The starting design is a 93-residue minibinder against a thioredoxin family protein from Bacteroidota; the target sequence may be just one domain of that protein. Nothing here has been tested at the bench: every structure and every effect on binding is computed.

Target sequence: MVPGKQDLYAQKTESQNSFQVYKVYADAGYELKYAKERALKAHKNIIIFVGGNWCVWCKRLDAFLNNDPQITAALGEYEVMHINYSKENKNEKILAELNNPQQFGFPVIVLLDDKGNYMATQNTGDLESGKSYSKEKVMDFLHKWSFKNINNQ

Starting design: QNYSEEEKMRMYRRLAEVARRVDLEYFDSPDEMINMMRGQGMIDREELRQFRFLLEEYRRRHGGHHGHHGNHDEDRRELYEFMEEVYDIAEQQ

Predicted starting complex, target first:
Amino acid sequence: MVPGKQDLYAQKTESQNSFQVYKVYADAGYELKYAKERALKAHKNIIIFVGGNWCVWCKRLDAFLNNDPQITAALGEYEVMHINYSKENKNEKILAELNNPQQFGFPVIVLLDDKGNYMATQNTGDLESGKSYSKEKVMDFLHKWSFKNINNQ
Amino acid sequence: QNYSEEEKMRMYRRLAEVARRVDLEYFDSPDEMINMMRGQGMIDREELRQFRFLLEEYRRRHGGHHGHHGNHDEDRRELYEFMEEVYDIAEQQ
Repeated sequence: MVPGKQDLYAQKTESQNSFQVYKVYADAGYELKYAKERALKAHKNIIIFVGGNWCVWCKRLDAFLNNDPQITAALGEYEVMHINYSKENKNEKILAELNNPQQFGFPVIVLLDDKGNYMATQNTGDLESGKSYSKEKVMDFLHKWSFKNINNQ
Repeated sequence: QNYSEEEKMRMYRRLAEVARRVDLEYFDSPDEMINMMRGQGMIDREELRQFRFLLEEYRRRHGGHHGHHGNHDEDRRELYEFMEEVYDIAEQQ
């Protein structure tokens, strides 16, 4: 083995293209407080994605959600939030308050109403299709938990 | 779910194979390890169910005396003990 310097340019380029949706060091309890305020004003239920930047299936879910205008529009009816779970920050206190959704694996989705009350936890494995997700199942899921549907509007 | 002894042996060998690719020091429990294996794409949905089955069967054989109550030290001990059994079983071939 020849000792030498690592290729810092390659590492920097890879880092610039890395999946960074999850804020590793953010205090999710603090962020949820403000998400609840926005949701109430906007009459939107809150959709919370729990996972991490290390997570291949979290990256696949994010790509899927951003790839289809119908899904993007349906997701736009929600206040969207991400909670990081990683070795650096497991957000254990706030996740315990949300009924420990990490027990279902990653990614996992937590639904709150516009007042911040817990509604459901969705195992995203049930929404999978091959190495991606089922548009039909995801659209049905997003319509089911939307503010308009929950409130018969 | 009932698995034959032959199926369980394959499941143990597969779990051992995947676990050699991770560093157990990063996990606080066997549940966390298995969940993160799935999230990372190292195992599929059926393997997730199989590994959870092996863990639950392990817990039953040990009398549920590991009534772990959010104690990381006890959960980490269970992880290492569980994996020791997995490796021992996988090496029986």

The binder sits on the target mainly through its second helix. There, Glu32 meets the target's Tyr85 and Lys90, Asn35 hydrogen-bonds to the Gln102 backbone, Met36 lies against Trp54 and Phe106, Arg38 reaches Trp57 and Glu128, and Gly39 meets the backbone of Val56 and Trp57. In the preceding loop, the binder's Tyr26 rests on the target's Lys87 and Asp28 pairs with Lys90. From the third helix, Arg45 reaches the target's Gly125 and Glu128.

Each variant changes the binder and is compared with the working design, the best so far, which at first is the starting design.

## Variant 1: positions 36 and 38

What happens when Met36 goes to Gln and Arg38 to Ser? In the second helix, Met36 lies against the target's Trp54 and Phe106, while Arg38 rests on Trp57 and forms a salt bridge with Glu128.

Result: Predicted binding is greatly reduced, and no reliable pose emerges. Gln is a polar partner for aromatic rings and Ser cannot form the salt bridge, so either change could be responsible.

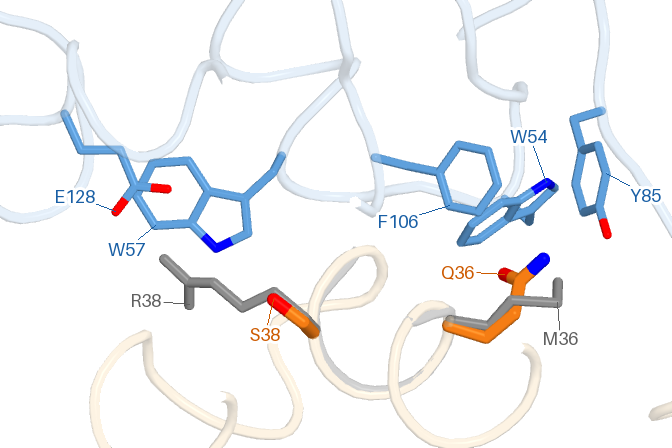
Met36 to Gln and Arg38 to Ser, laid onto the earlier pose, with old side chains gray, new ones orange and the target's Trp54, Trp57, Phe106 and Glu128 blue. The close-ups each come from a single predicted structure, whose polar contacts are dashed; the description keeps to bonds found in a majority of the models.

## Variant 2: positions 38 and 39

How do Arg38 to Phe and Gly39 to Ser fare? Arg38 contacts the target's Trp57 and Glu128, and Gly39 hydrogen-bonds backbone to backbone with Val56 and Trp57.

Result: The variant scores far below the working design and cannot be placed with confidence. Phe gives up the positive charge and Ser adds bulk where the backbones meet; both are plausible costs.

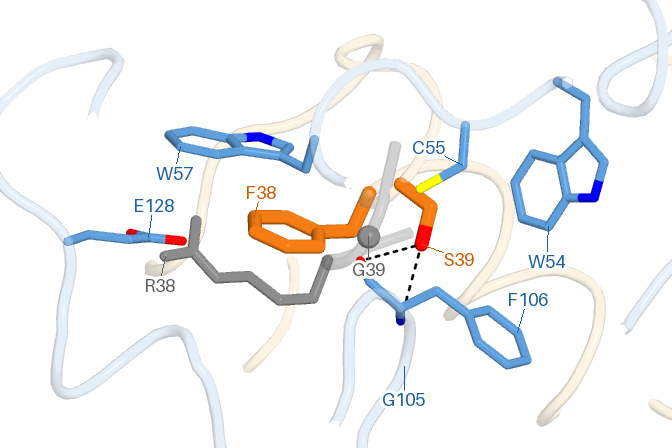
Arg38 to Phe and Gly39 to Ser, with the target's Trp54, Trp57, Phe106 and Glu128.

## Variant 3: positions 28 and 40

What about Asp28 to Gly with Gln40 to Asn? The loop residue Asp28 pairs with the target's Lys90 but also lies near the like-charged Glu92. Gln40, in the second helix, only grazes Trp54, Cys55 and Val56.

Result: Predicted affinity falls steeply, leaving the pose uncertain. Losing the salt bridge and loosening the loop may outweigh any relief of repulsion, though the shorter Asn could contribute.

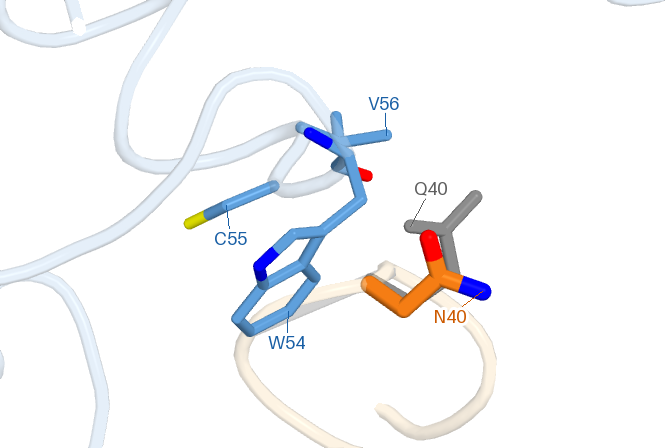
Gln40 to Asn, beside the target's Trp54, Cys55 and Val56.

## Variant 4: positions 38 and 52

What follows from Arg38 to Lys and Arg52 to Lys? Arg38 meets the target's Trp57 and Glu128, while Arg52, in the third helix, brushes Gln103, Phe104 and Gly105.

Result: Predicted binding is essentially unchanged, and the working design stays. In a shifted pose, Lys38 keeps the Glu128 salt bridge without resting on Trp57, and Lys52 hydrogen-bonds to the Gln103 backbone. This suggests that charge matters more at position 38 than contact with the ring.

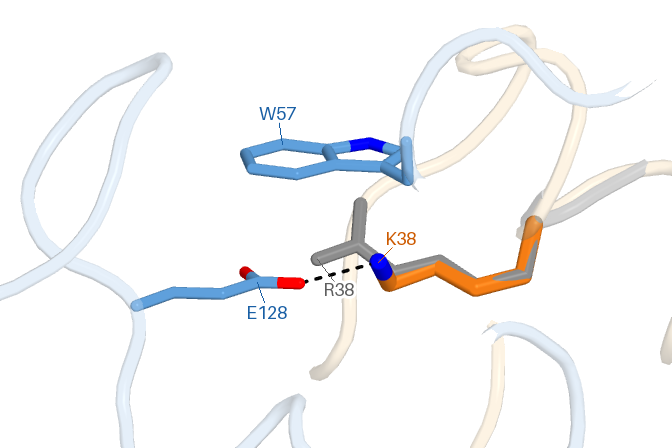
Arg38 to Lys near the target's Trp57 and Glu128, with the old binder laid onto the new pose.

## Variant 5: positions 45 and 52

What do Arg45 to Leu and Arg52 to Ser do? Arg45 hydrogen-bonds to the backbone of the target's Gly125 and lies against that residue and Glu128. Arg52 has only glancing contacts.

Result: This variant is predicted to bind far more weakly, with no dependable pose. Leu cannot donate a side-chain hydrogen bond, and the third helix loses two positive charges; either may matter.

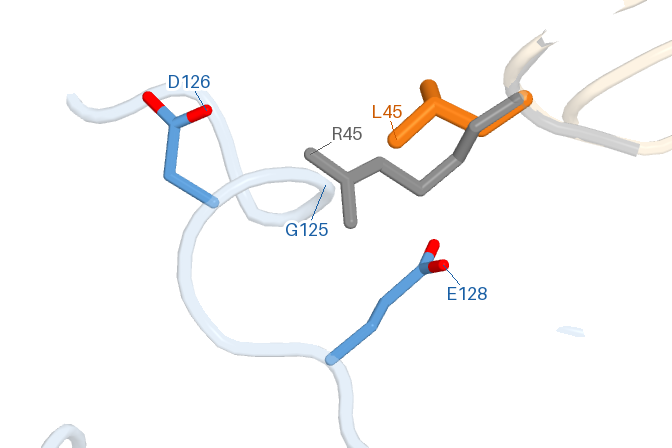
Arg45 to Leu, laid onto the earlier pose beside the target's Gly125, Asp126 and Glu128.

## Variant 6: positions 45 and 52

And Arg45 to Gln with Arg52 to Met? The same contacts are involved: Arg45 with the target's Gly125 and Glu128, and Arg52 lightly with Gln103 to Gly105.

Result: Predicted binding is sharply reduced, and the placement is again unreliable. Gln can hydrogen-bond and Met is long, but neither is charged. At least one of these positions probably needs a basic side chain.

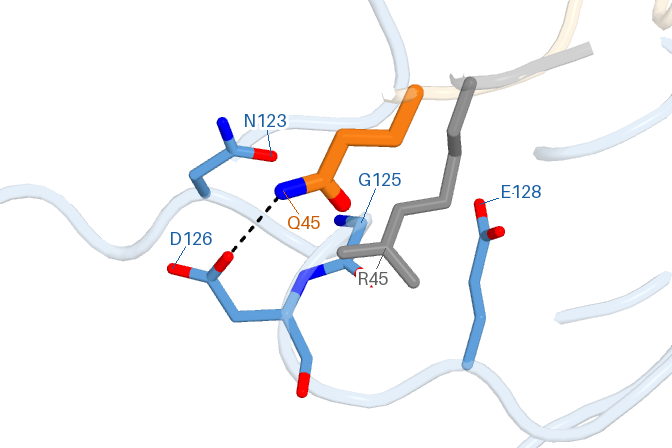
Arg45 to Gln, with the target's Asn123, Gly125, Asp126 and Glu128.

## Variant 7: positions 25 and 48

What comes of Glu25 to Asp and Leu48 to Met? Neither Glu25, in the loop, nor Leu48, in the third helix, keeps a steady contact with the target.

Result: Predicted affinity rises, and this becomes the working design. Asp25 just reaches the target's Lys87, and Met48 just reaches Phe104. As the pose shifts, the binder's Asn35 settles against Phe106 and its Gln40 against Leu8. The gain may come from this reseating, since the changed residues touch so little.

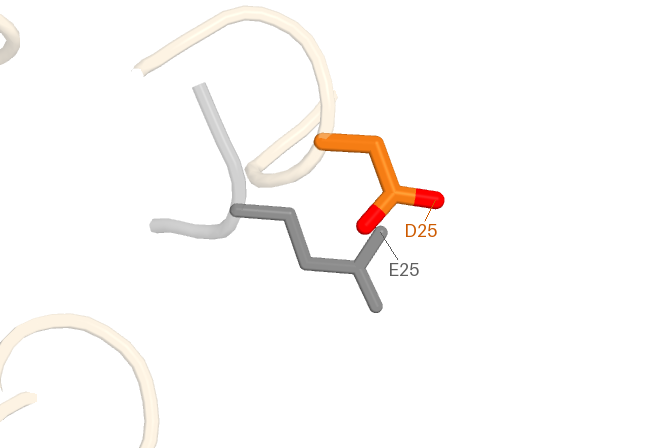
Glu25 to Asp, with no target residue close enough to be drawn.

## Variant 8: positions 40 and 52

How does Gln40 to Met work alongside Arg52 to Lys? Gln40 now lies against the target's Leu8, and Arg52 hydrogen-bonds to the Gln103 backbone.

Result: Predicted binding is improved, and both changes are carried forward. Met40 contacts the target's Leu8 and Trp54, while Lys52 only skims Gln103. The pose shifts, bringing the binder's Met36 onto Tyr85 and Met48 onto Phe104, and taking Arg38 off Trp57. A nonpolar side chain likely suits Leu8 and Trp54 better than an amide, though its effect is not isolated.

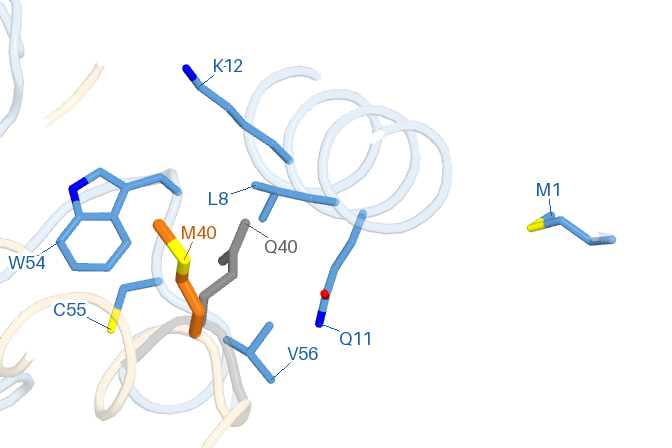
Gln40 to Met, among target residues including Leu8, Trp54, Cys55 and Val56.

## Variant 9: positions 36 and 52

What is the effect of Met36 to Leu and Lys52 to Tyr? Met36 sits against the target's Trp54 and Tyr85, and Lys52 is at the edge of Gln103.

Result: The variant falls far short of the working design in predicted binding and has no trustworthy pose. Branched Leu may fit between the rings less well than flexible Met, or the lost charge at 52 may be the cost.

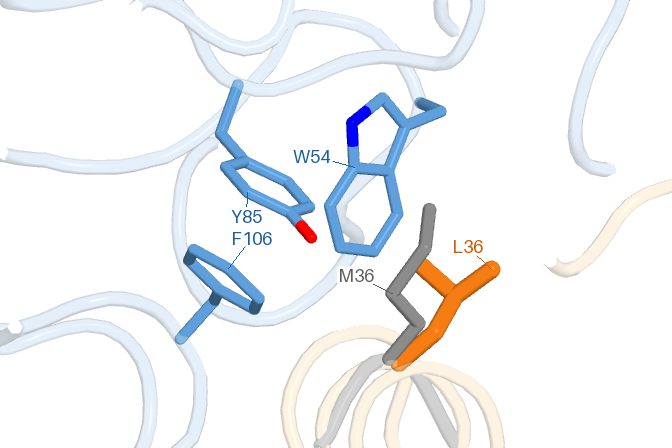
Met36 to Leu, laid onto the earlier pose with the target's Trp54, Tyr85 and Phe106.

## Variant 10: positions 48 and 52

Where do Met48 to Ala and Lys52 to Met lead? Met48 covers the target's Phe104 and Gly105, and Lys52 lightly touches Gln103.

Result: Predicted affinity drops a long way, and no clear pose is found. Ala is probably too short to reach Phe104. Position 52 also loses its charge, so the two causes cannot be separated.

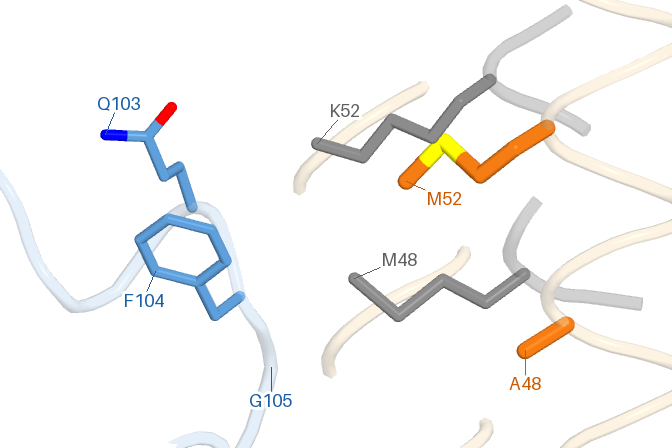
Met48 to Ala and Lys52 to Met, facing the target's Gln103, Phe104 and Gly105.

## Variant 11: positions 23 and 25

What if Asp23 goes to Thr and Asp25 to Glu? Both are in the loop, where Asp23 grazes the target's Lys5, Leu8 and Tyr9, and the Asp25 backbone hydrogen-bonds to Lys87.

Result: The variant scores well below the working design, a large loss. Neither new residue holds a steady contact, and the binder's Met48 leaves the target's Phe104, although Arg38 regains Trp57. An altered loop shape is possible, but the contacts hardly explain a drop this size.

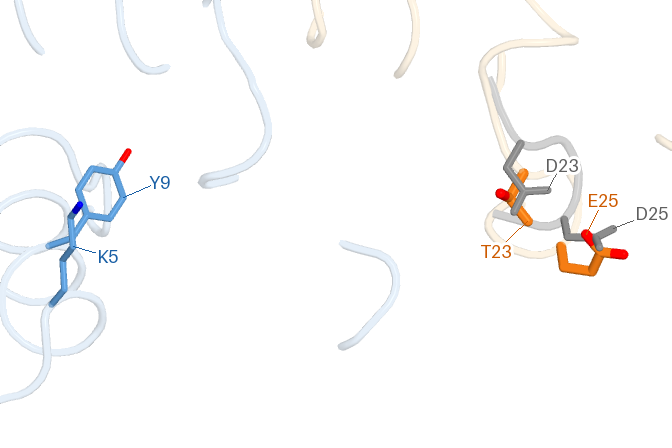
Asp23 to Thr and Asp25 to Glu, with the target's Lys5 and Tyr9.

## Variant 12: positions 28 and 39

How does the binder respond to Asp28 to Phe and Gly39 to Met? Asp28 forms a salt bridge with the target's Lys90, and Gly39 bonds to the backbone of Val56 and Trp57.

Result: Much weaker binding is predicted, with no convincing pose. Phe removes the ion pair, and Met probably needs more room than the close backbone approach allows.

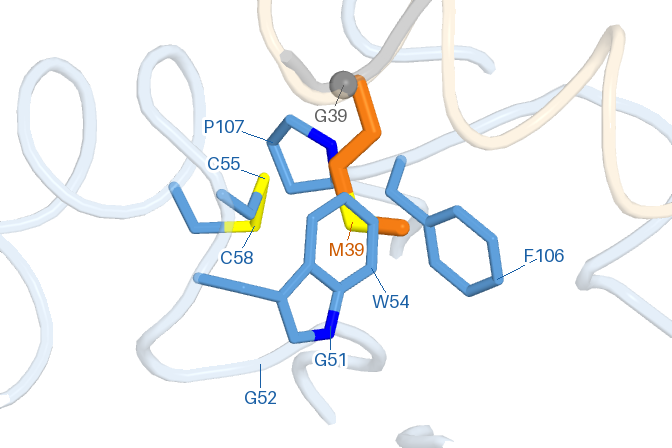
Gly39 to Met, laid onto the earlier pose among target residues including Trp54, Cys55, Cys58 and Phe106.

## Variant 13: positions 32 and 38

What happens with Glu32 to Asp and Arg38 to Glu? Glu32 lies against the target's Tyr85, hydrogen-bonds to it and pairs with Lys90. Arg38 pairs with Glu128.

Result: Predicted binding is heavily reduced, and the pose is in doubt. Glu38 would face a like charge, and the shorter Asp32 may fail to reach both partners.

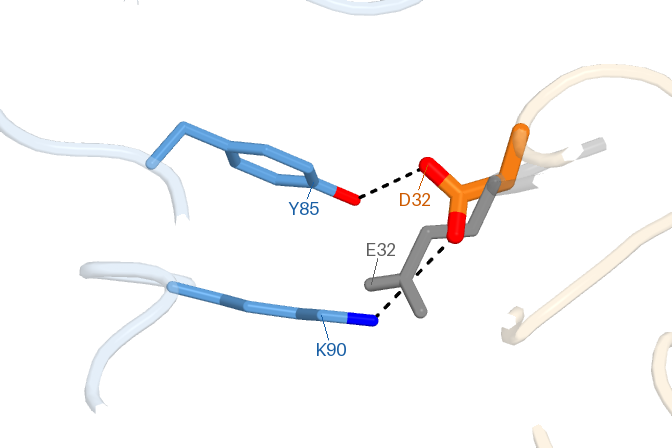
Glu32 to Asp, beside the target's Tyr85 and Lys90.

## Variant 14: positions 21 and 89

What about Arg21 to Glu with Ile89 to Glu? Arg21, in the first helix, rests on the target's Gly4. Ile89, in the fourth, has no lasting target contact.

Result: The variant is predicted to bind more tightly and takes over as the working design. Glu21 makes a backbone-to-backbone hydrogen bond with the target's Lys5, while Glu89 stays clear of the interface. An acid may be more welcome than Arg near that lysine, but an indirect effect of Glu89 remains possible.

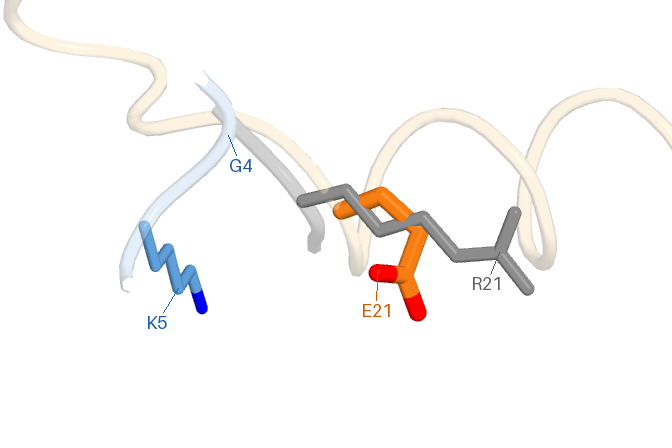
Arg21 to Glu, next to the target's Gly4 and Lys5.

## Variant 15: positions 25 and 36

How do Asp25 to Gln and Met36 to Phe compare? Asp25 brushes the target's Lys87, and Met36 now nestles among Val2, Trp54, Tyr85 and Phe106.

Result: Predicted affinity falls sharply. Gln25 has no steady contact, and Phe36 keeps Trp54 and gains Tyr9 but loses the other partners. The pose shifts, and the binder's Met48 leaves Phe104 and Gly105. The rigid ring may unseat the helix, though Gln25 could share the blame.

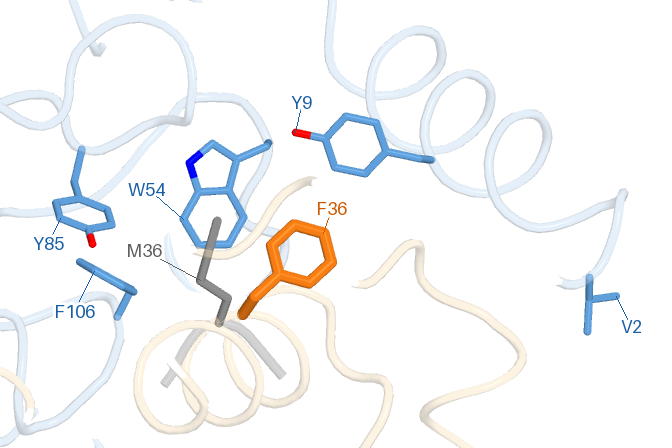
Met36 to Phe, with the target's Val2, Tyr9, Trp54, Tyr85 and Phe106.

## Variant 16: positions 20 and 39

What do Arg20 to Ile and Gly39 to Ser bring? Arg20, in the first helix, skims the target's Lys5, and Gly39 bonds to the Val56 and Trp57 backbone.

Result: Predicted binding is reduced. Ile20 makes no steady contact. Ser39 keeps the backbone bonds, touches the target's Trp54 and Phe106, and hydrogen-bonds to the Phe106 backbone. However, the pose shifts, breaking the bonds from the binder's Tyr26 to Lys87 and from Asn35 to Gln102, with Asn35 bonding to Gln103 instead. Making room for Ser may cost more than its new contacts return.

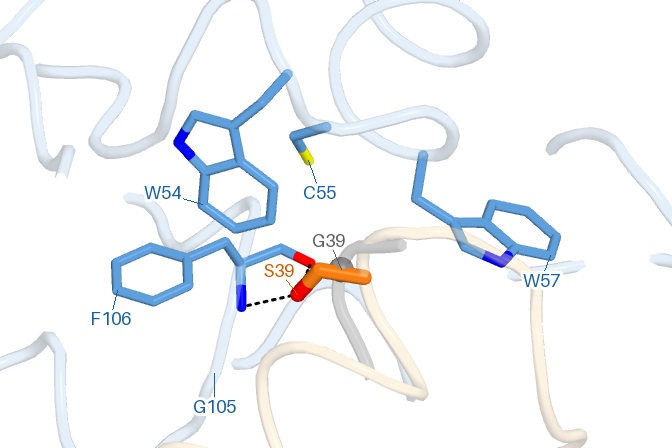
Gly39 to Ser, among the target's Trp54, Cys55, Trp57, Gly105 and Phe106.

## Variant 17: positions 20 and 25

What results from Arg20 to Glu and Asp25 to Glu? Arg20 lightly touches the target's Lys5, as Asp25 does Lys87.

Result: Predicted affinity holds about level, so the working design is kept. Glu20 has no steady contact, Glu25 still grazes Lys87, and the binder's Asn35 gains contact with Phe106. Both positions seem tolerant here, which points tentatively to Thr23 in variant 11 and Ser39 in variant 16 as the costlier changes.

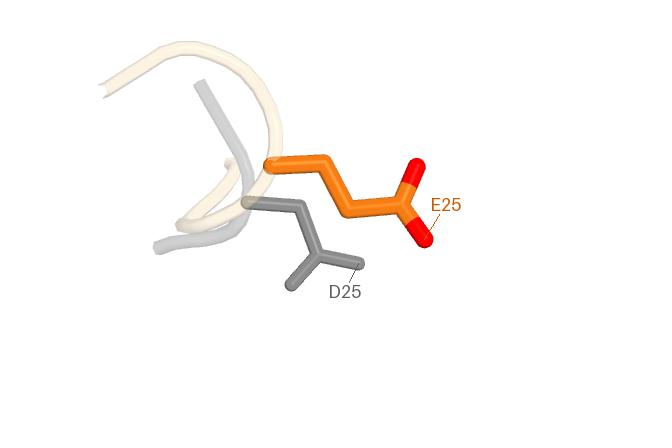
Asp25 to Glu, with no target residue near enough to appear.

## The final design

The best design is variant 14, which scores far above the start and has a confidently predicted interface. It carries Arg21 to Glu, Glu25 to Asp, Gln40 to Met, Leu48 to Met, Arg52 to Lys and Ile89 to Glu.

Final sequence: QNYSEEEKMRMYRRLAEVAREVDLDYFDSPDEMINMMRGMGMIDREEMRQFKFLLEEYRRRHGGHHGHHGNHDEDRRELYEFMEEVYDEAEQQ

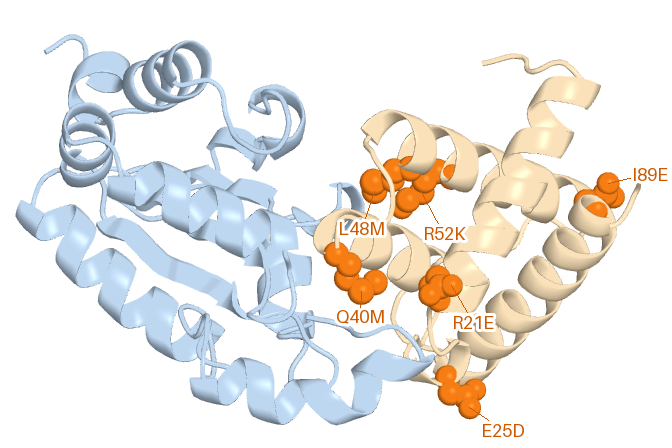
The final complex, with the target pale blue, the binder pale orange and side chains that differ from the start as orange spheres.

## What this target wants

Because the changes come in pairs, preferences at single positions are inferences. At the center, the predictions favor flexible, nonpolar side chains: Met36 among the target's Val2, Trp54, Tyr85 and Phe106, Met40 against Val2 and Trp54, and Met48 over Phe104 and Gly105. They favor Gly at 39, where the two backbones meet.

Around that center, they favor matched charges. The binder's Asp28 and Glu32 pair with the target's Lys90, Arg or Lys at 38 with Glu128, and Arg45 with Asp126. Position 52 does best with Arg or Lys despite its light contact. Glu21, Tyr26 and Asn35 add hydrogen bonds to the target's Lys5, Lys87 and Gln102, though the last two binder positions are never varied.

The predictions argue against Gln, Leu or Phe at 36, a side chain at 39, shortening 32, 40 or 48, replacing Asp23 with Thr, and removing the charge at 28, 38, 45 or 52.